Antibody binding to a 2Fe-2S ferredoxin-type protein

Target, a 2Fe-2S ferredoxin-type domain-containing protein from Alphaproteobacteria: MSTIHLTFVDAAGGHHVISGVSPGRTLMEAGRENGISGILVDCGGACACATCHVHVEPEWLAELGGPNDLESSMLDLEEALQDNSRLSCQVPLTEAMDGLIVWVPRR

Starting antibody Fv: VH: QVQLVQSGAEVKKPGASVKVSCKAFGYTSEKYPVHWVRQAPGQGLEWVGWIFLMDGETNYAQKFQGRVTMTRDTSISTAYMELSRLRSDDTAVYYCARNLDEPSYFDIWGQGTMVTVSS VL: DIQMTQSPSSVSASVGDRVTIACRASESIYTGLNWYQQRPGKAPQLLIYAASKLYSGVPSRFSGSGSGTDFTLTINSLQPEDFATYYCQQVFHDHKTFGGGTKLEIK

Predicted complex (target, then binder):
């Protein structure tokens, strides 16, 4: 499997390109391991909180698919909820996601 | 109607300070950074910095570190930029602009505030 | 800060001409580049964002291209109202620096 690159845009508008990411890891793991500000893991990725909330670039929505019922229930609690909201811990990365862009919501 | 309205023109002497205001209308100003950009007569646009009105977080261009202070008053949806120790080459029109993100661009600009520094 | 270099500094052209303006970044900014038009005595107005995306209400004769460090703005079939100065802006880093501008004069 080829590695991919991702872009996290922090709440201050800074773009952080992360390269060499192995498919199979979650989007949250990639962000946390690379020090992305605002990706918190209060529940350790158990989908019992929404601290890993991101907005996905609309062009990527079809590739990622939508949240399942559990993820949707957690996201419904968020003030920053949008149609492109996902919990990054619930997004396993694939080779098809090379170039994925996500925003960390402002709080 | 979404708009940014700036304070009026200022004339200052070298060594003084100036404080320009930028009041937001028609949108939730806490959600978006306000950026400041200046333009000396006959010159290009120069980015000064930004302030996020929600928490007052700021970021300044290196050239202005130590001379610029950006503040806000969220109760009146207003951002401020203060420039100290003015010199003649600070003469410029000072614009505020709203930064829309996802992705980033400046969609709404204030009308500009002329600041003239003369001895 | 990322340095943005525009060329040419000025250009004279006739109505109906095709005009191309270049912008170069001192390091890769991927597609994090915007173009603005400033008419005399007015605040700047957005034309192009994300290097190539046309802002709402902007005539289709404007187009943008490029990625990485080299970008172009093209005006096809120049109109009298296009007399203005054009600025590129990088938005990849938190410090949103501008190019030096290109003044377009109509012959």
């Amino acid at each position: 499997m080829s590695t991919i690159h991702l872009t996290f845009v922090d709440a201050a508008g800074g773009h952080h390109v992360i390269s060499g990411v192995s498919p199979g890891r979650t989007l949250m793991e990639a962000g946390r391991e690379n020090g992305i500000s605002g990706i918190l893991v209060d529940c350790g990725g158990a989908c019992a909180c929404a601290t890993c909330h991101v907005h996905v670039e609309p062009e990527w929505l079809a590739e990622l698919g939508g949240p399942n019922d559990l993820e949707s229930s957690m996201l419904d609690l968020e003030e920053a909820l949008q149609d492109n909201s996902r919990l990054s811990c619930q997004v396993p990365l694939t080779e098809a996601m090379d170039g994925l862009i996500v925003w960390v919501p402002r709080r | 109607q979404v708009q940014l309205v700036q304070s009026g023109a200022e004339v200052k002497k070298p060594g003084a300070s100036v404080k320009v205001s930028c009041k937001a209308f028609g949108y939730t100003s806490e959600k978006y950074p306000v950026h400041w950009v200046r333009q000396a007569p006959g010159q290009g646009l120069e980015w000064v910095g930004w302030i996020f009105l929600m928490d007052g977080e700021t970021n300044y261009a290196q050239k202005f570190q130590g001379r610029v202070t950006m503040t806000r008053d969220t109760s009146i949806s207003t951002a401020y930029m203060e420039l100290s120790r003015l010199r003649s080459d600070d003469t410029a029109v000072y614009y505020c602009a709203r930064n829309l993100d996802e992705p980033s661009y400046f969609d709404i600009w204030g009308q500009g505030t002329m600041v003239t520094v003369s001895s | 800060d990322i340095q943005m270099t525009q060329s040419p500094s000025s250009v004279s052209a006739s109505v109906g001409d095709r005009v191309t303006i270049a912008c170069r970044a001192s390091e890769s900014i991927y597609t994090g580049l915007n173009w603005y038009q400033q008419r005399p005595g007015k605040a700047p107005q957005l034309l192009i964002y994300a290097a190539s995306k046309l802002y709402s209400g902007v005539p289709s004769r404007f187009s943008g291209s490029g990625s990485g460090t080299d970008f172009t703005l093209t005006i096809n079939s120049l109109q009298p109202e296009d007399f203005a100065t054009y600025y590129c802006q990088q938005v990849f880093h938190d410090h949103k620096t501008f190019g030096g501008g290109t003044k377009l004069e109509i012959k």

The target site includes strand residues G13, H15, V17, H55 and W103, and loop residues A11, A12 and R106. Antibody residues are marked heavy or light and numbered sequentially along each chain. All structures and binding effects are computed rather than measured, so they may be mistaken. Each design mutates the reference, the best design so far, and is compared with it.

1. For heavy E102D, which way does binding change? Prediction: it deteriorates sharply. In CDR-H3, heavy E102 hydrogen-bonds to target H55 and lies against H55 and W103. Aspartate keeps the charge but may be too short to reach H55. No reliable pose emerges to test this.

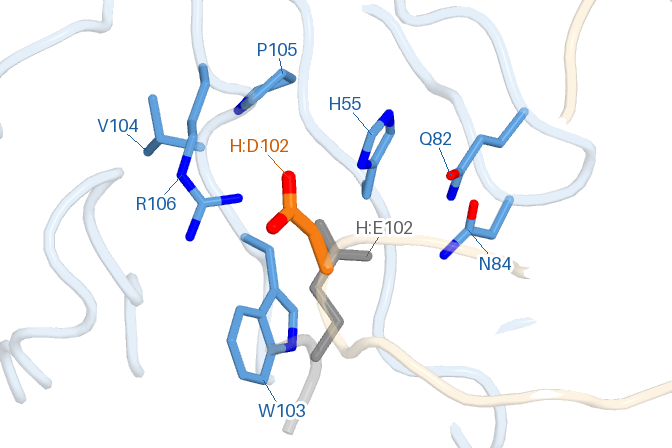
Heavy E102D near target H55, W103 and R106, with the old side chain gray, the new one orange and target residues blue. The close-ups each come from a single predicted structure, whose polar contacts are dashed; the text follows the consensus of the predictions, so the two can differ.

2. Light F92K: keep or toss? Prediction: toss; binding is far worse. In CDR-L3, light F92 rests on target H15 and V17, and its backbone hydrogen-bonds to H15. The variant's placement is uncertain, but a flexible, charged lysine probably suits this surface poorly.

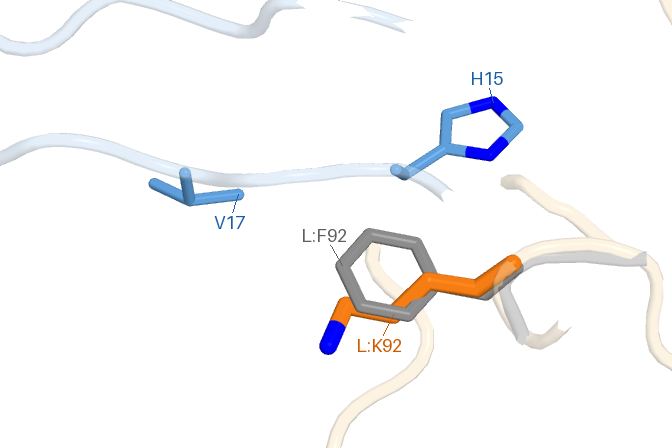
Light F92K, laid onto the earlier pose, beside target H15 and V17.

3. With light G32A/K96R, would binding remain the same? Prediction: no, it would increase greatly. In CDR-L1, light A32 grazes target H15, where glycine had no lasting contact. In CDR-L3, light R96 keeps lysine's hydrogen bond to the target G13 backbone, and light D94 now meets target A12. Closer packing may explain the gain, though neither mutation is tested alone. This becomes the reference.

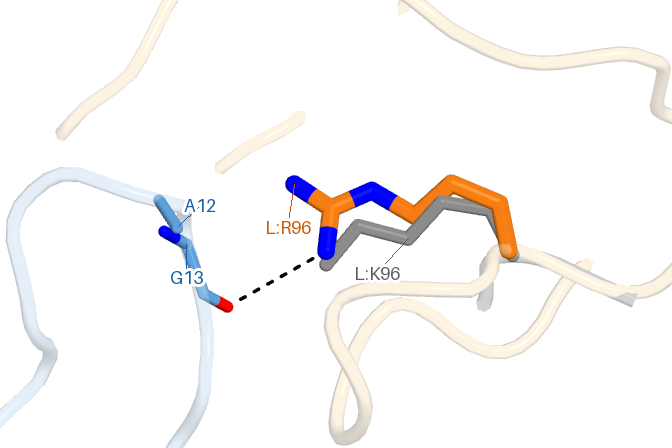
Light K96R beside target A12 and G13.

4. How does heavy P103L/light V91Y rate for binding? Prediction: very harmful, most likely. Heavy P103 in CDR-H3 brushes target W103, while the backbone of light V91 in CDR-L3 hydrogen-bonds to target H15. Either larger side chain could crowd the interface, but there is no dependable pose to inspect.

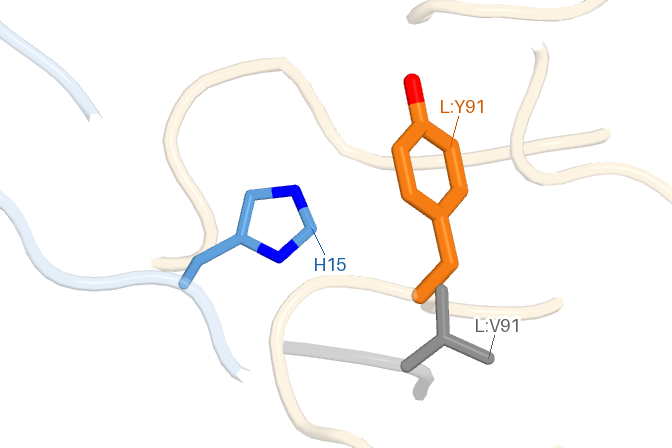
Light V91Y beside target H15.

5. Which way does heavy E102D/light Y30F move binding? Prediction: steeply downward. The glutamate that bonds to target H55 is shortened, and light Y30, lying against target V17 from CDR-L1, loses its hydroxyl. The new contacts are uncertain. Design 1 suggests that aspartate alone could explain the loss.

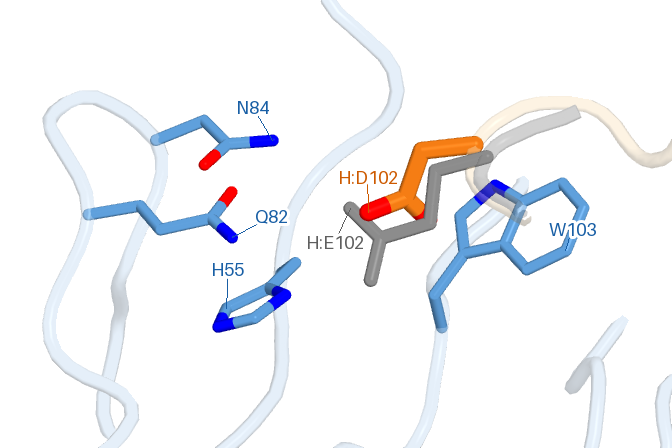
Heavy E102D near target H55, Q82, N84 and W103.

6. Heavy F52T/light Y30V: keep or toss? Prediction: toss; binding worsens. Heavy F52 in CDR-H2 presses against target R106, and light Y30 against target V17. Their smaller replacements hardly reach those partners. Gains elsewhere, including a salt bridge from light K53 to target E57, apparently cannot offset the lost aromatic packing.

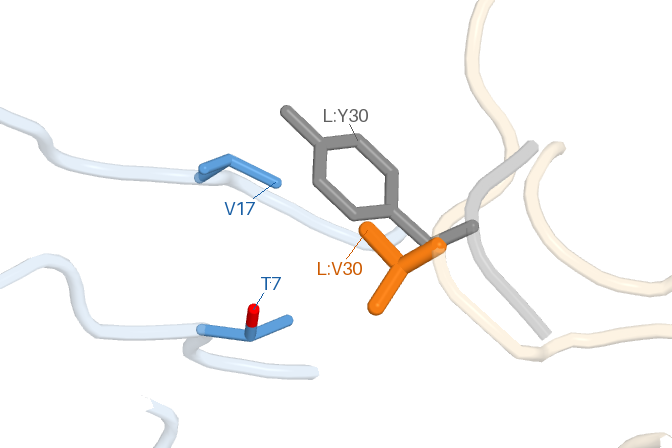
Light Y30V near target T7 and V17.

7. If light F92I were the only difference, would binding hold steady? Prediction: no, it would fall sharply. No trustworthy pose results. Isoleucine is hydrophobic but branched, so the loss suggests that target H15 and V17 favor the reach and flat face of phenylalanine.

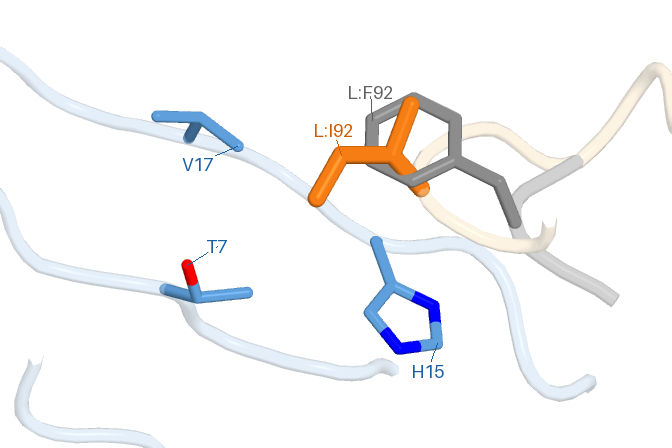
Light F92I near target T7, H15 and V17.

8. How does heavy E102D rate in the current reference? Prediction: very harmful, most likely. Heavy D102 still lies against target W103 and hydrogen-bonds to target N84 and W103. However, it loses target H55 and sits near the negative target E57. The missing bond and charge repulsion plausibly outweigh the new contacts.

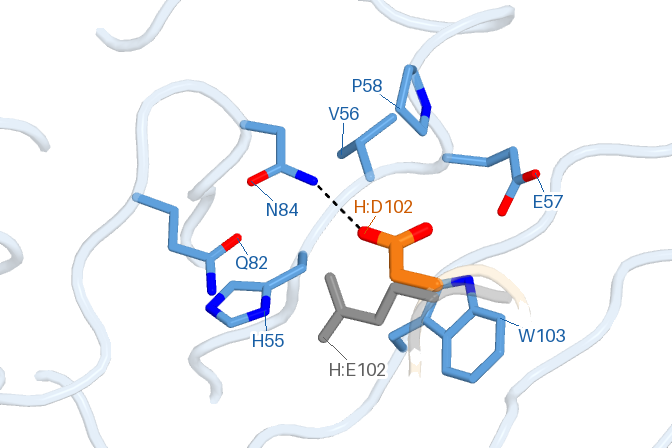
Heavy E102D near target H55, E57, N84 and W103.

9. For heavy E102V/light Y30P, which way does binding go? Prediction: it deteriorates greatly. Valine cannot supply the side-chain hydrogen bond to target H55, and proline offers target V17 no aromatic ring. Without a reliable pose, either explanation remains tentative.

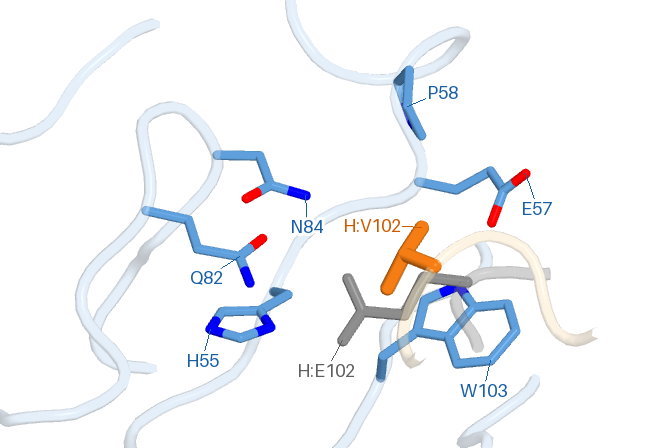
Heavy E102V near target H55, E57 and W103.

10. Heavy M54D/light H93G: keep or toss? Prediction: keep; binding improves. Neither original residue holds a steady target contact. Heavy D54 in CDR-H2 now lies against target R106 in a salt bridge, and light G93 in CDR-L3 hydrogen-bonds to target H15, backbone to backbone. The pose shifts: heavy P33 and F52 reach target A12, while light V91 and F92 give up earlier bonds to H15. Charge pairing, glycine's flexibility or both may help. This becomes the reference.

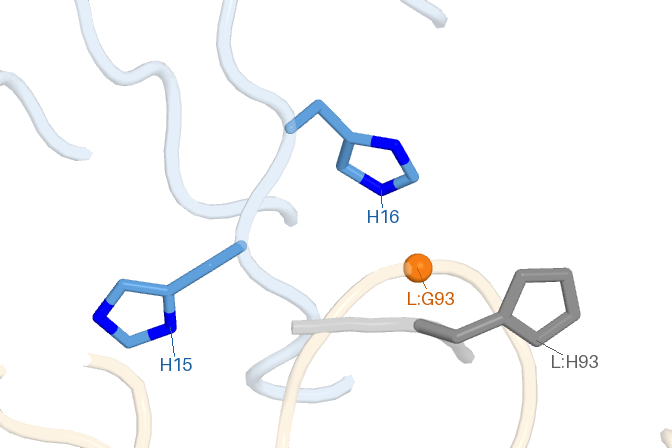
Light H93G near target H15 and H16, with the old binder laid onto the new pose.

11. Would heavy S104T/light Y30N leave binding unchanged? Prediction: no, it would decrease greatly. In CDR-H3, heavy T104 touches target G13 and H15 but lacks serine's hydrogen bond to the G13 backbone. Light N30 only skims target V17, whereas tyrosine covered target H5 and V17. Either loss could be responsible.

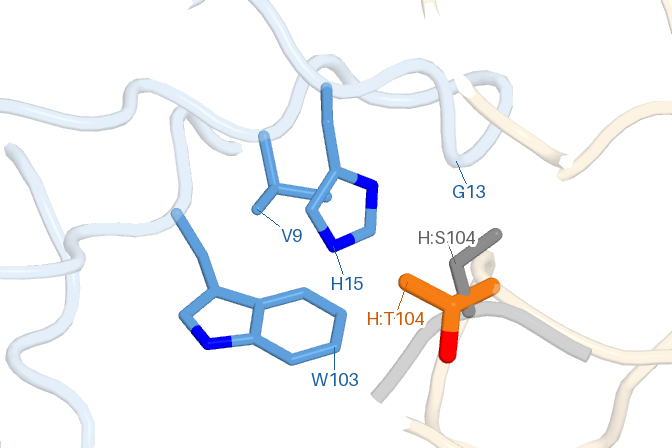
Heavy S104T near target V9, G13, H15 and W103.

12. How does heavy D54M/light G93K rate? Prediction: harmful, most likely. Uncharged methionine loses the salt bridge to target R106. Lysine loses glycine's backbone bond to target H15 and merely grazes target G13. The pose shifts, and light V91 and F92 regain bonds to H15, apparently without making up the difference.

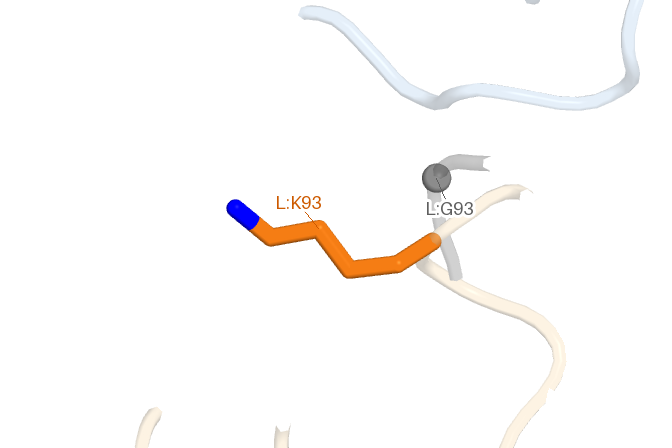
Light G93K, with the old binder laid onto the new pose and no target residue close enough to draw.

13. Which way does light Y30G/A32I move binding? Prediction: sharply downward. Glycine abandons tyrosine's packing against target H5 and V17, while isoleucine, like alanine, contacts target H15. Heavy S104 also loses its bond to target G13. The missing ring and the added bulk may both matter.

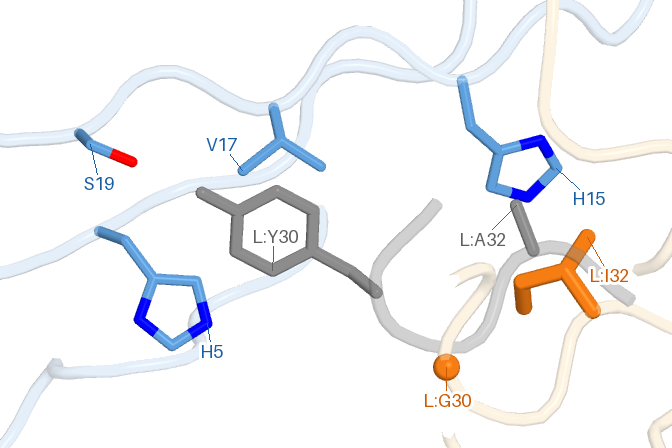
Light Y30G/A32I near target H5, H15, V17 and S19.

14. Light A32L: keep or toss? Prediction: toss; binding is far worse. Leucine still meets target H15, but light V91 trades its backbone-to-backbone bond with H15 for another hydrogen bond to that residue. Other contacts come and go without clearly explaining so large a loss. The space may simply suit a small side chain.

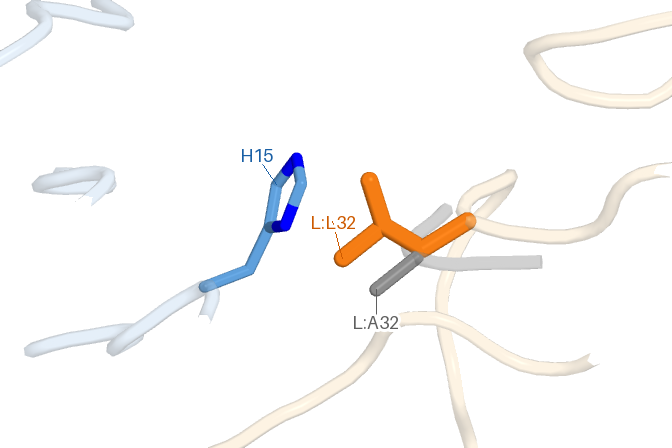
Light A32L beside target H15.

15. With heavy E102F/light D94Q, would binding stay the same? Prediction: no, it would decrease. Phenylalanine lies against target P58 and W103 but loses the bond to target H55. In CDR-L3, glutamine removes a negative charge near target D10 and brushes target H16. Any relief from repulsion seems insufficient to compensate.

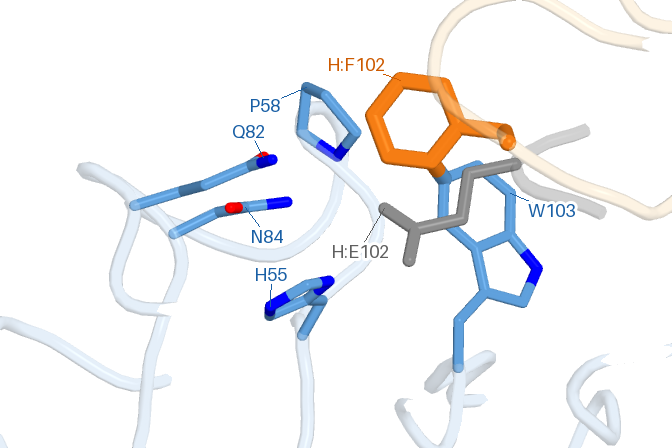
Heavy E102F near target H55, P58 and W103.

16. How does heavy P103S rate for binding? Prediction: beneficial, most likely. Proline only brushes target W103, and serine only brushes target G13 and W103, so direct contact explains little. A freer loop may let other residues settle: heavy S104 gains a hydrogen bond to target H15, light F92 gains packing there, and heavy K31 reaches target R106. This becomes the reference.

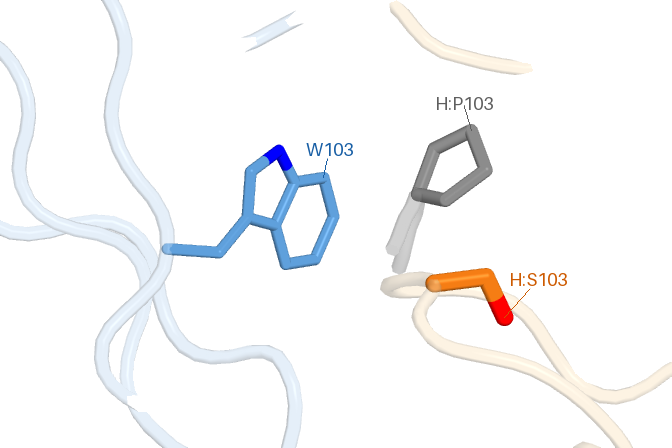
Heavy P103S beside target W103.

The best design carries heavy M54D/P103S and light G32A/H93G/K96R. It is predicted to bind far better than the start, with a confidently modelled interface.

Final sequence: VH: QVQLVQSGAEVKKPGASVKVSCKAFGYTSEKYPVHWVRQAPGQGLEWVGWIFLDDGETNYAQKFQGRVTMTRDTSISTAYMELSRLRSDDTAVYYCARNLDESSYFDIWGQGTMVTVSS VL: DIQMTQSPSSVSASVGDRVTIACRASESIYTALNWYQQRPGKAPQLLIYAASKLYSGVPSRFSGSGSGTDFTLTINSLQPEDFATYYCQQVFGDHRTFGGGTKLEIK

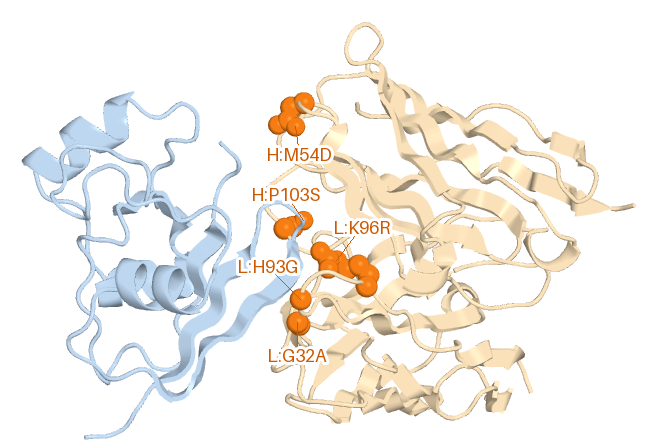
The final complex, target pale blue and binder pale orange, with side chains that differ from the start as orange spheres.

The predictions favor glutamate at heavy 102, long enough to bond to target H55 while lying against W103, and aromatic rings at light 30 and 92 to cover target H5, H15 and V17. Around target R106, they favor heavy F52 with the acidic heavy D54, D55 and E57. Heavy P33, W50 and F52 surround target A12.

Small residues appear to suit the area around target G13 and H15: alanine at light 32, glycine at light 93, and serine at heavy 103 and 104. The backbones of light V91 and G93 pair with target H15, and light R96 bonds to the target A12 backbone. Of the retained mutations, only heavy P103S is tested alone.

The predictions argue against shortening heavy E102, replacing light F92 with lysine or isoleucine, and enlarging light A32. Paired mutations also suggest avoiding the loss of the rings at light 30 and heavy 52, and added bulk at heavy 103 or light 91.